This site on RibT, a protein from Lactobacillaceae, asks a binder to handle opposite charges at close quarters. Glutamates and aspartates lie among arginines and lysines on a surface of helices, strands and loops, along with a few nonpolar side chains. Covering any of those charges displaces water, which costs energy unless the binder supplies a suitable partner.

The target sequence is: MLVKYRDDYEKTTMGLLSFLPDFHNMKHLKAEMDWYTDGSGRQMYLWRNNHNQFTGVVGFELEDQFVLIRLLVLSPQERNDSTRKAILDAVAELFPEKRVMGTIATTPMIMRWRNIDGH

The starting binder is an antibody Fv: VH: QVQLVQSGAEVKKPGASVKVSCKASGYTFIKHIINWMRQAPGQGLEWMGWIRGVADDRTYADKFQGRVTFTLDTSISTAYMELSRLRSDDTAVYYCARTSRTRNGPYLKYWGQGTLVTVSS VL: DVVMTQSPLSLPVTLGQPASISCRSSQSLLESDGITLLHWYLQKPGQSPQLLIYLVSNRASGVPDRFSGSGSGTDFTLKISRVEAEDVGVYYCMQSTHLPKTFGQGTKLEIK

All structures and outcomes described here are computed predictions, and none has been measured. Numbering is sequential along each chain. Binder residues carry a VH or VL prefix, and residues without one belong to the target.

In the starting model, VH I33, VH W50, VH T99, VH P106 and VL K101 surround the target's loop residue E97. CDR-L1 gathers around R99, CDR-L3 meets Q65, and VH R103 reaches from CDR-H3 to the helical residues D89, W113 and R114.

The VH I33A/VL S96H variant is predicted to bind more strongly than the starting design. In CDR-H1, alanine keeps isoleucine's contact with E97 but gives up P96. In CDR-L3, histidine retains the backbone hydrogen bond to Q65 and adds a hydrogen bond to E97. Elsewhere, VH K31 gains a salt bridge to E93 and the VH N104 backbone bonds to R99, while VL E31 stops resting against R99. Less hydrocarbon and another polar partner plausibly suit the E97 carboxylate, though neither mutation can be credited alone. This variant becomes the current lead.

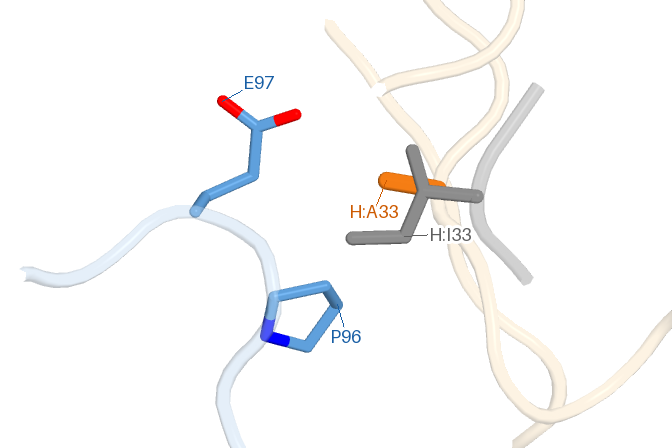
VH I33A beside P96 and E97, with the old side chain in gray, the new one in orange and target residues in blue. Here and below, any dashes link polar atoms that lie close in one sampled model; some don't hold up in repeat predictions, and the text doesn't count them.

I'd call VL E31D/L99V a loss for predicted binding. In CDR-L1, aspartate trades glutamate's contact with F66 for a salt bridge to R99, and in CDR-L3, valine still touches Q65. Losing the aromatic contact or shortening the leucine may cost more than the ion pair returns, since R99 already has a partner in VL D33. The lead is unchanged.

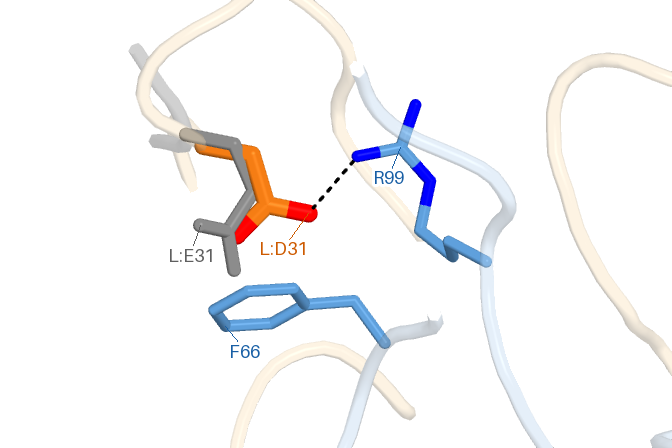
VL E31D with target residues F66 and R99.

For VL L37Q/T97V, the prediction amounts to a neutral change. Glutamine in CDR-L1 lies against R99 as leucine does. Valine in CDR-L3 loses the backbone hydrogen bond to Q65 and only grazes that residue, while VL E31 picks up a salt bridge to R99. These shifts may be minor or may cancel, and neither mutation is kept.

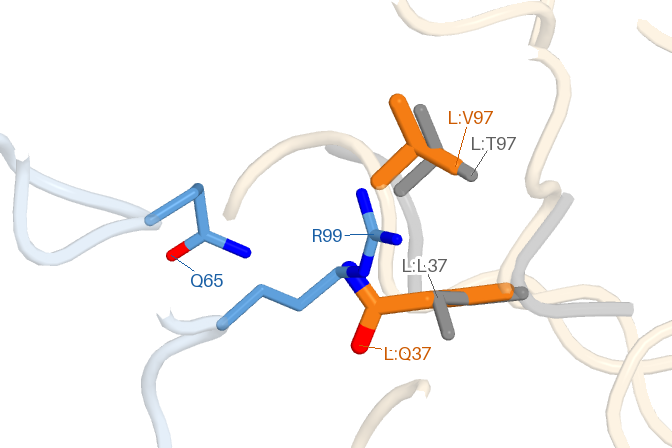
VL L37Q/T97V with target residues Q65 and R99.

VH R103K/VL D33E is annotated as probably a worse binder in the model. The lead's arginine forms a salt bridge with D89 and hydrogen bonds to the backbone of W113 and I116. Lysine loses these and remains near the like charge of K85, although its own backbone bonds to R114. VL E33 preserves the salt bridges to R99 and R114 and adds a bond to the G102 backbone. The contacts make lysine the likelier cause, and the pair is dropped.

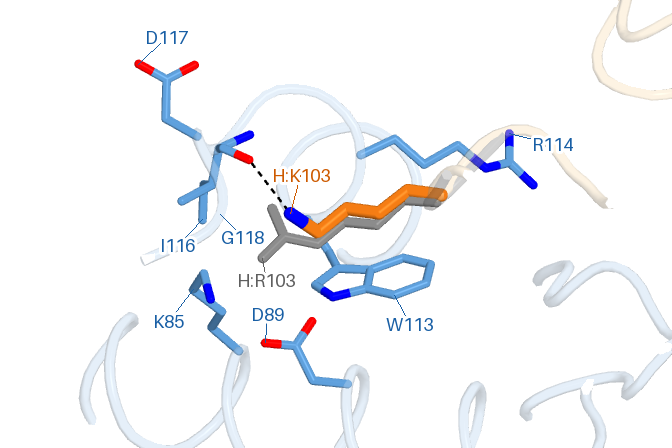
VH R103K among K85, D89, W113, R114 and I116.

The VH R52L/R103K variant is expected to bind more weakly than the current lead. Leucine in CDR-H2 stays against P96 but cannot make arginine's hydrogen bond to the L94 backbone. Here VH K103 keeps the bonds to the W113 and I116 backbone, yet again misses D89. That lost salt bridge is a plausible common cost of the lysine variants. Neither mutation goes forward.

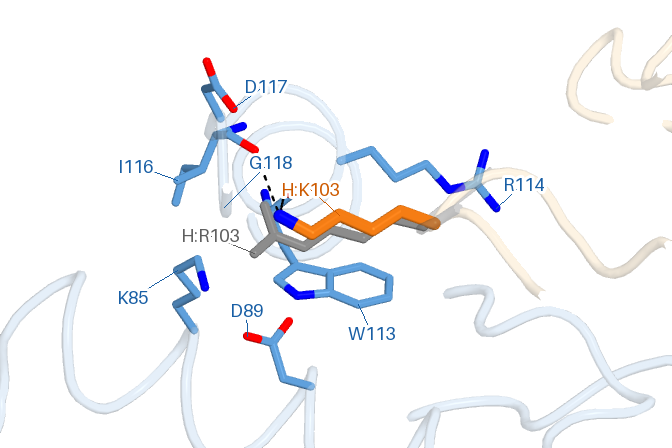
VH R103K with K85, D89 and the target segment around W113 and I116.

I'd call VH R52N/V54L a winner for predicted binding. Asparagine also gives up the bond to L94 while staying on P96, so that bond appears dispensable. VH V54 has no steady target contact, whereas leucine reaches E93 and L94 at the end of a helix. VH A55 now meets F95, and VH A33 and VH T99 meet P96, although VH R101 loses its hydrogen bonds to the loop backbone. A closer nonpolar fit along this stretch may explain the gain. Both CDR-H2 mutations join the current lead.

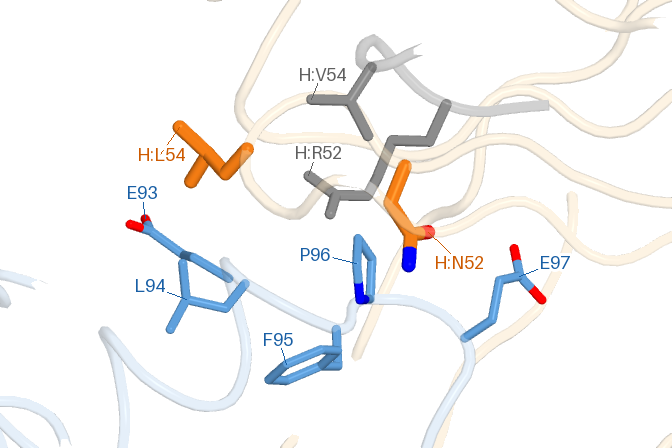
VH R52N/V54L along the target stretch from E93 to E97.

For VH T99Y/R103K, the computed result is a large setback. In CDR-H3, threonine hydrogen bonds to E97 and touches P96, and tyrosine does neither, though it still lies against E97. VH A33 and VH N35 also lose their contacts with E97, suggesting that the ring disturbs a tight pocket. Lysine again forfeits D89, along with the bonds to the target backbone. The drop exceeds those of the earlier lysine variants, which implicates tyrosine. The lead stands.

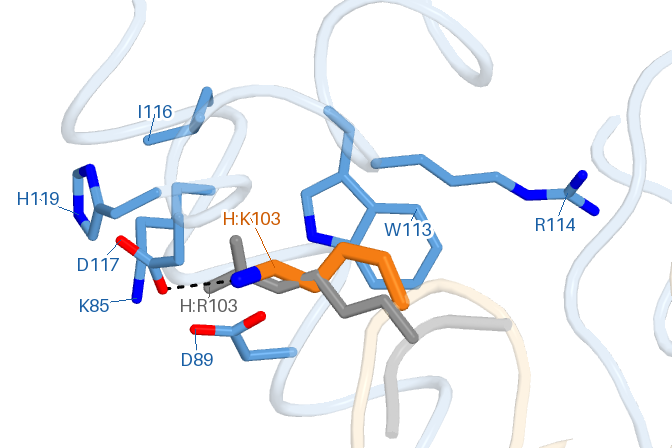
VH R103K near K85, D89, W113, R114 and H119.

VH N52Y/VL K101Y goes down as a far worse binder by prediction. VH Y52 contacts L94 and P96 and bonds to the E93 backbone, but VH A33 and VH A55 lose their hold on the neighboring loop. In CDR-L3, tyrosine replaces lysine's salt bridge to E97 with a neutral hydrogen bond. An enclosed carboxylate left without its countercharge could be costly, as could crowding at CDR-H2. Both mutations are discarded.

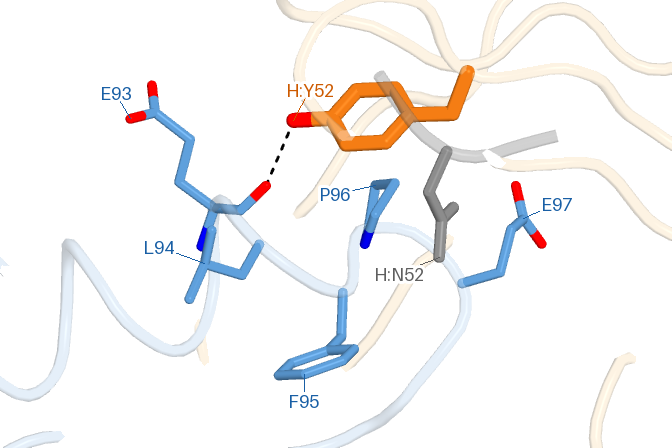
VH N52Y beside E93, L94, F95, P96 and E97.

The VH R103K/P106G variant will presumably show weaker binding than the current lead, going by the model. Lysine finds a salt bridge with D117 but loses D89, I116 and H119. Glycine removes proline's contact with E97 and may loosen CDR-H3, and VL L37 comes away from R99. The substitute ion pair seems insufficient to cover these losses, and the variant is set aside.

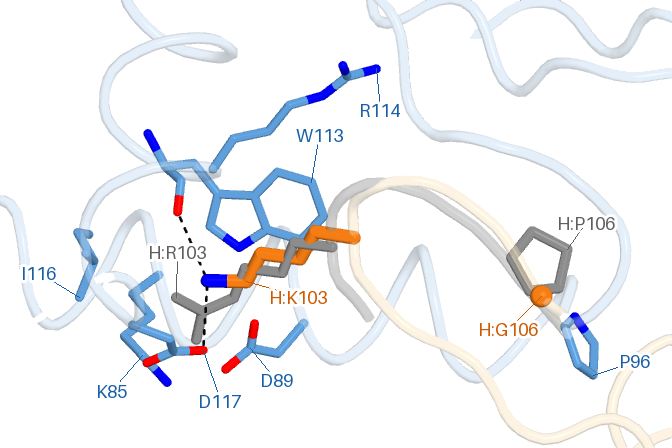
VH R103K/P106G with D89, P96, W113, R114 and D117.

I'd call VH T99L/VL D33E a heavy loss for predicted binding. Leucine still fits against P96 and E97 but has no hydroxyl to offer the carboxylate. VL E33 keeps R114 and reaches the G102 backbone, this time at the expense of the R99 salt bridge. Renewed bonds from VH R101 to the target backbone do not rescue the variant, which is dropped. Both replacements of VH T99 remove its hydrogen bond to E97 and accompany large losses, suggesting that a small hydroxyl side chain matters here.

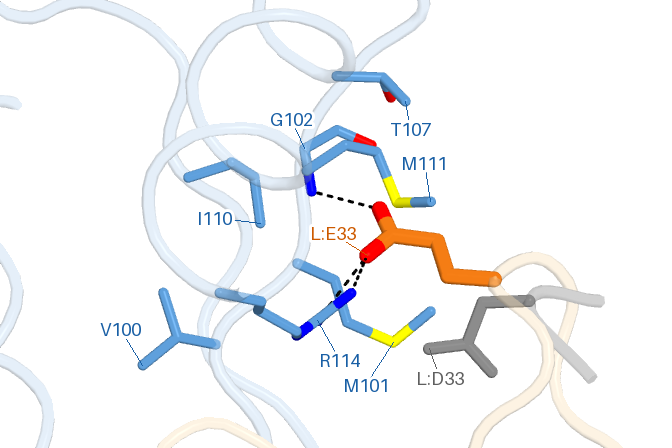
VL D33E with M101, G102 and R114 among the surrounding target residues.

For VH R103F/VL L37E, the prediction is a setback. Phenylalanine lies against W113, R114 and H119 but makes none of arginine's polar contacts. VL E37 forms a salt bridge to R99, while VL D33 loses its bridge to R114 and VL T97 its bond to Q65. A flat side chain alone seems an incomplete substitute for arginine, though the added acid may share the blame. The lead stays as it is.

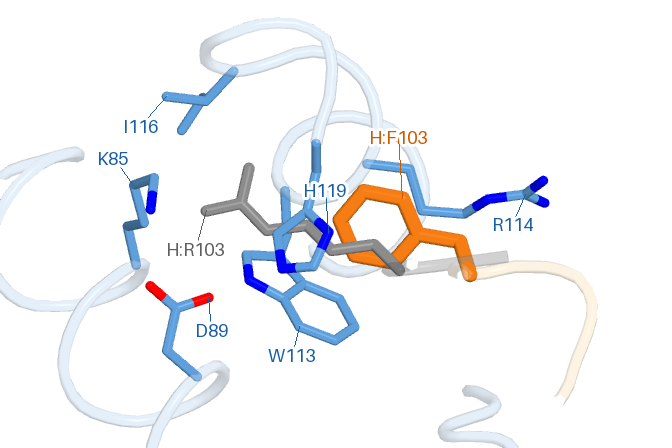
VH R103F among K85, D89, W113, R114 and H119.

VH K31F/R103Y is marked as probably a worse binder in the model. Phenylalanine in CDR-H1 still touches E93 but cannot pair with its charge. Tyrosine turns the unfavorable approach to K85 into a hydrogen bond, yet loses D89 and the bonds to the target backbone. Relieving that repulsion apparently does not pay for the lost salt bridges, and neither mutation is retained.

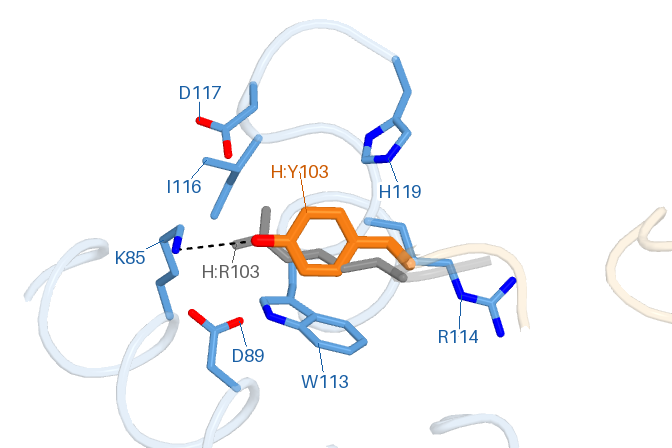
VH R103Y with K85, D89, W113, R114 and I116.

The VH R101S/VL L99K variant is expected to bind on par with the current lead. Serine in CDR-H3 replaces arginine's packing against P96 with a hydrogen bond to that residue's backbone. Lysine in CDR-L3 only skims D64 and Q65, where leucine sits closely. Neither original side chain looks essential, but the lead is unchanged.

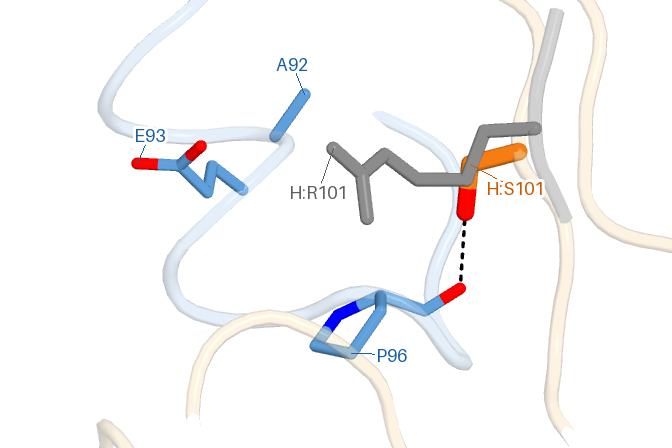
VH R101S beside A92, E93 and P96.

I'd call VH N104S/VL S32I neutral for predicted binding. With serine, this CDR-H3 position loses its backbone hydrogen bond to R99. Isoleucine in CDR-L1 makes fuller contact with M101, and VH R101 regains its bonds to the backbone of F95, P96 and K98. Gains and losses may balance, and the pair is not adopted.

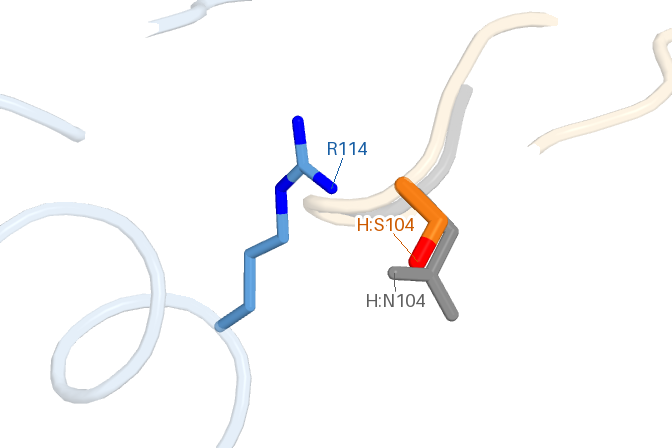
VH N104S next to target residue R114.

For VH N104T/VL S32E, the modelled result is a neutral change. Threonine likewise loses the bond to R99, and glutamate finds no lasting partner. VH R101 shifts, touching A92 and bonding to the F95 and P96 backbone. Similar outcomes with a nonpolar or an acidic replacement for VL S32 suggest that this position contributes little. The lead stands.

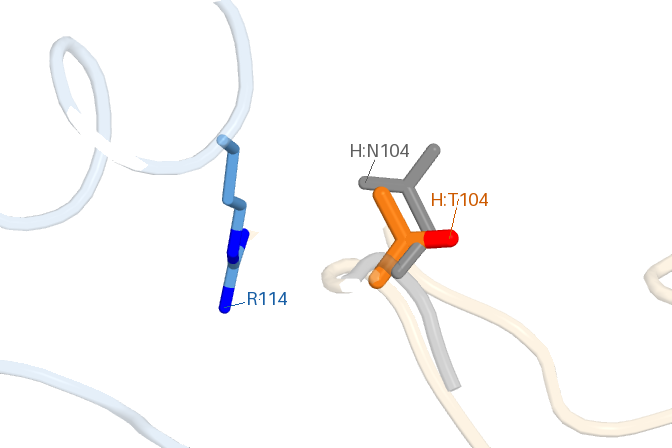
VH N104T next to target residue R114.

VH R103Y/P106A is annotated as a predicted loss of binding. Tyrosine hydrogen bonds to K85, D89 and H119 and stays against W113 and R114, but lacks arginine's charge and its bonds to the target backbone. Alanine loses proline's contact with E97, and VL L37 leaves R99, as in the glycine variant. Neutral hydrogen bonds may not replace the ion pair, or the proline may be needed to shape CDR-H3. Neither mutation is kept.

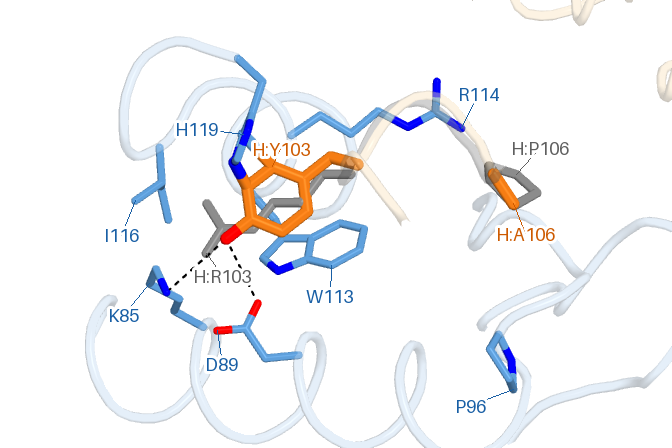
VH R103Y/P106A with K85, D89, P96, W113, R114 and H119.

The VH W50N/N104E variant is predicted to bind about as well as the current lead. Asparagine in CDR-H2 maintains contact with E97 and adds a hydrogen bond, perhaps offsetting the loss of the large indole. Glutamate preserves the backbone bond to R99, and VH R101 again bonds to the loop backbone. The lead is retained.

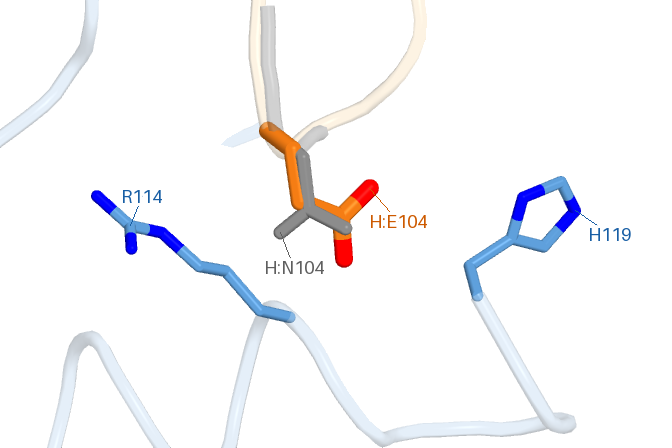
VH N104E with target residues R114 and H119.

The best design overall combines VH I33A/R52N/V54L with VL S96H. It is predicted to bind far better than the starting Fv, with moderate confidence in the modelled interface.

Its sequence is: VH: QVQLVQSGAEVKKPGASVKVSCKASGYTFIKHAINWMRQAPGQGLEWMGWINGLADDRTYADKFQGRVTFTLDTSISTAYMELSRLRSDDTAVYYCARTSRTRNGPYLKYWGQGTLVTVSS VL: DVVMTQSPLSLPVTLGQPASISCRSSQSLLESDGITLLHWYLQKPGQSPQLLIYLVSNRASGVPDRFSGSGSGTDFTLKISRVEAEDVGVYYCMQHTHLPKTFGQGTKLEIK

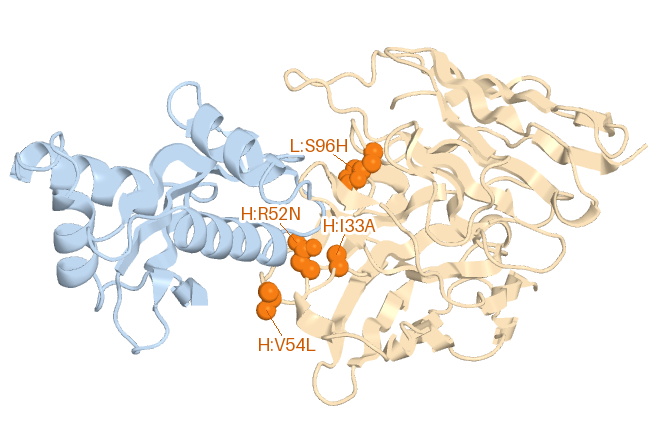
The whole complex, with the target in pale blue, the binder in pale orange and side chains that differ from the start as orange spheres.

The predictions favor a binder that encloses E97 with close-fitting polar partners: a positive charge at VL K101, a small hydroxyl at VH T99, and hydrogen bonding from VH N35 and VL H96, with compact VH A33 and VH P106 alongside. They also favor close packing from E93 to P96, supplied by VH N52, VH L54 and VH A55, with VH K31 pairing with E93. At VH R103, arginine is preferred over lysine, phenylalanine and tyrosine, plausibly because it alone combines a salt bridge to D89, bonds to the target backbone and contact with W113. Aspartate at VL D33 serves both R99 and R114.

Because every variant changes a pair of residues, these assignments are inferences. On that basis, avoid bulky replacements for VH T99, removing the charge beside E97, and replacing VH R103 or VH P106. Extra salt bridges to R99 bring no evident gain. VH W50, VH R101, VH N104 and VL S32 appear to tolerate the substitutions tried, making them reasonable places to vary.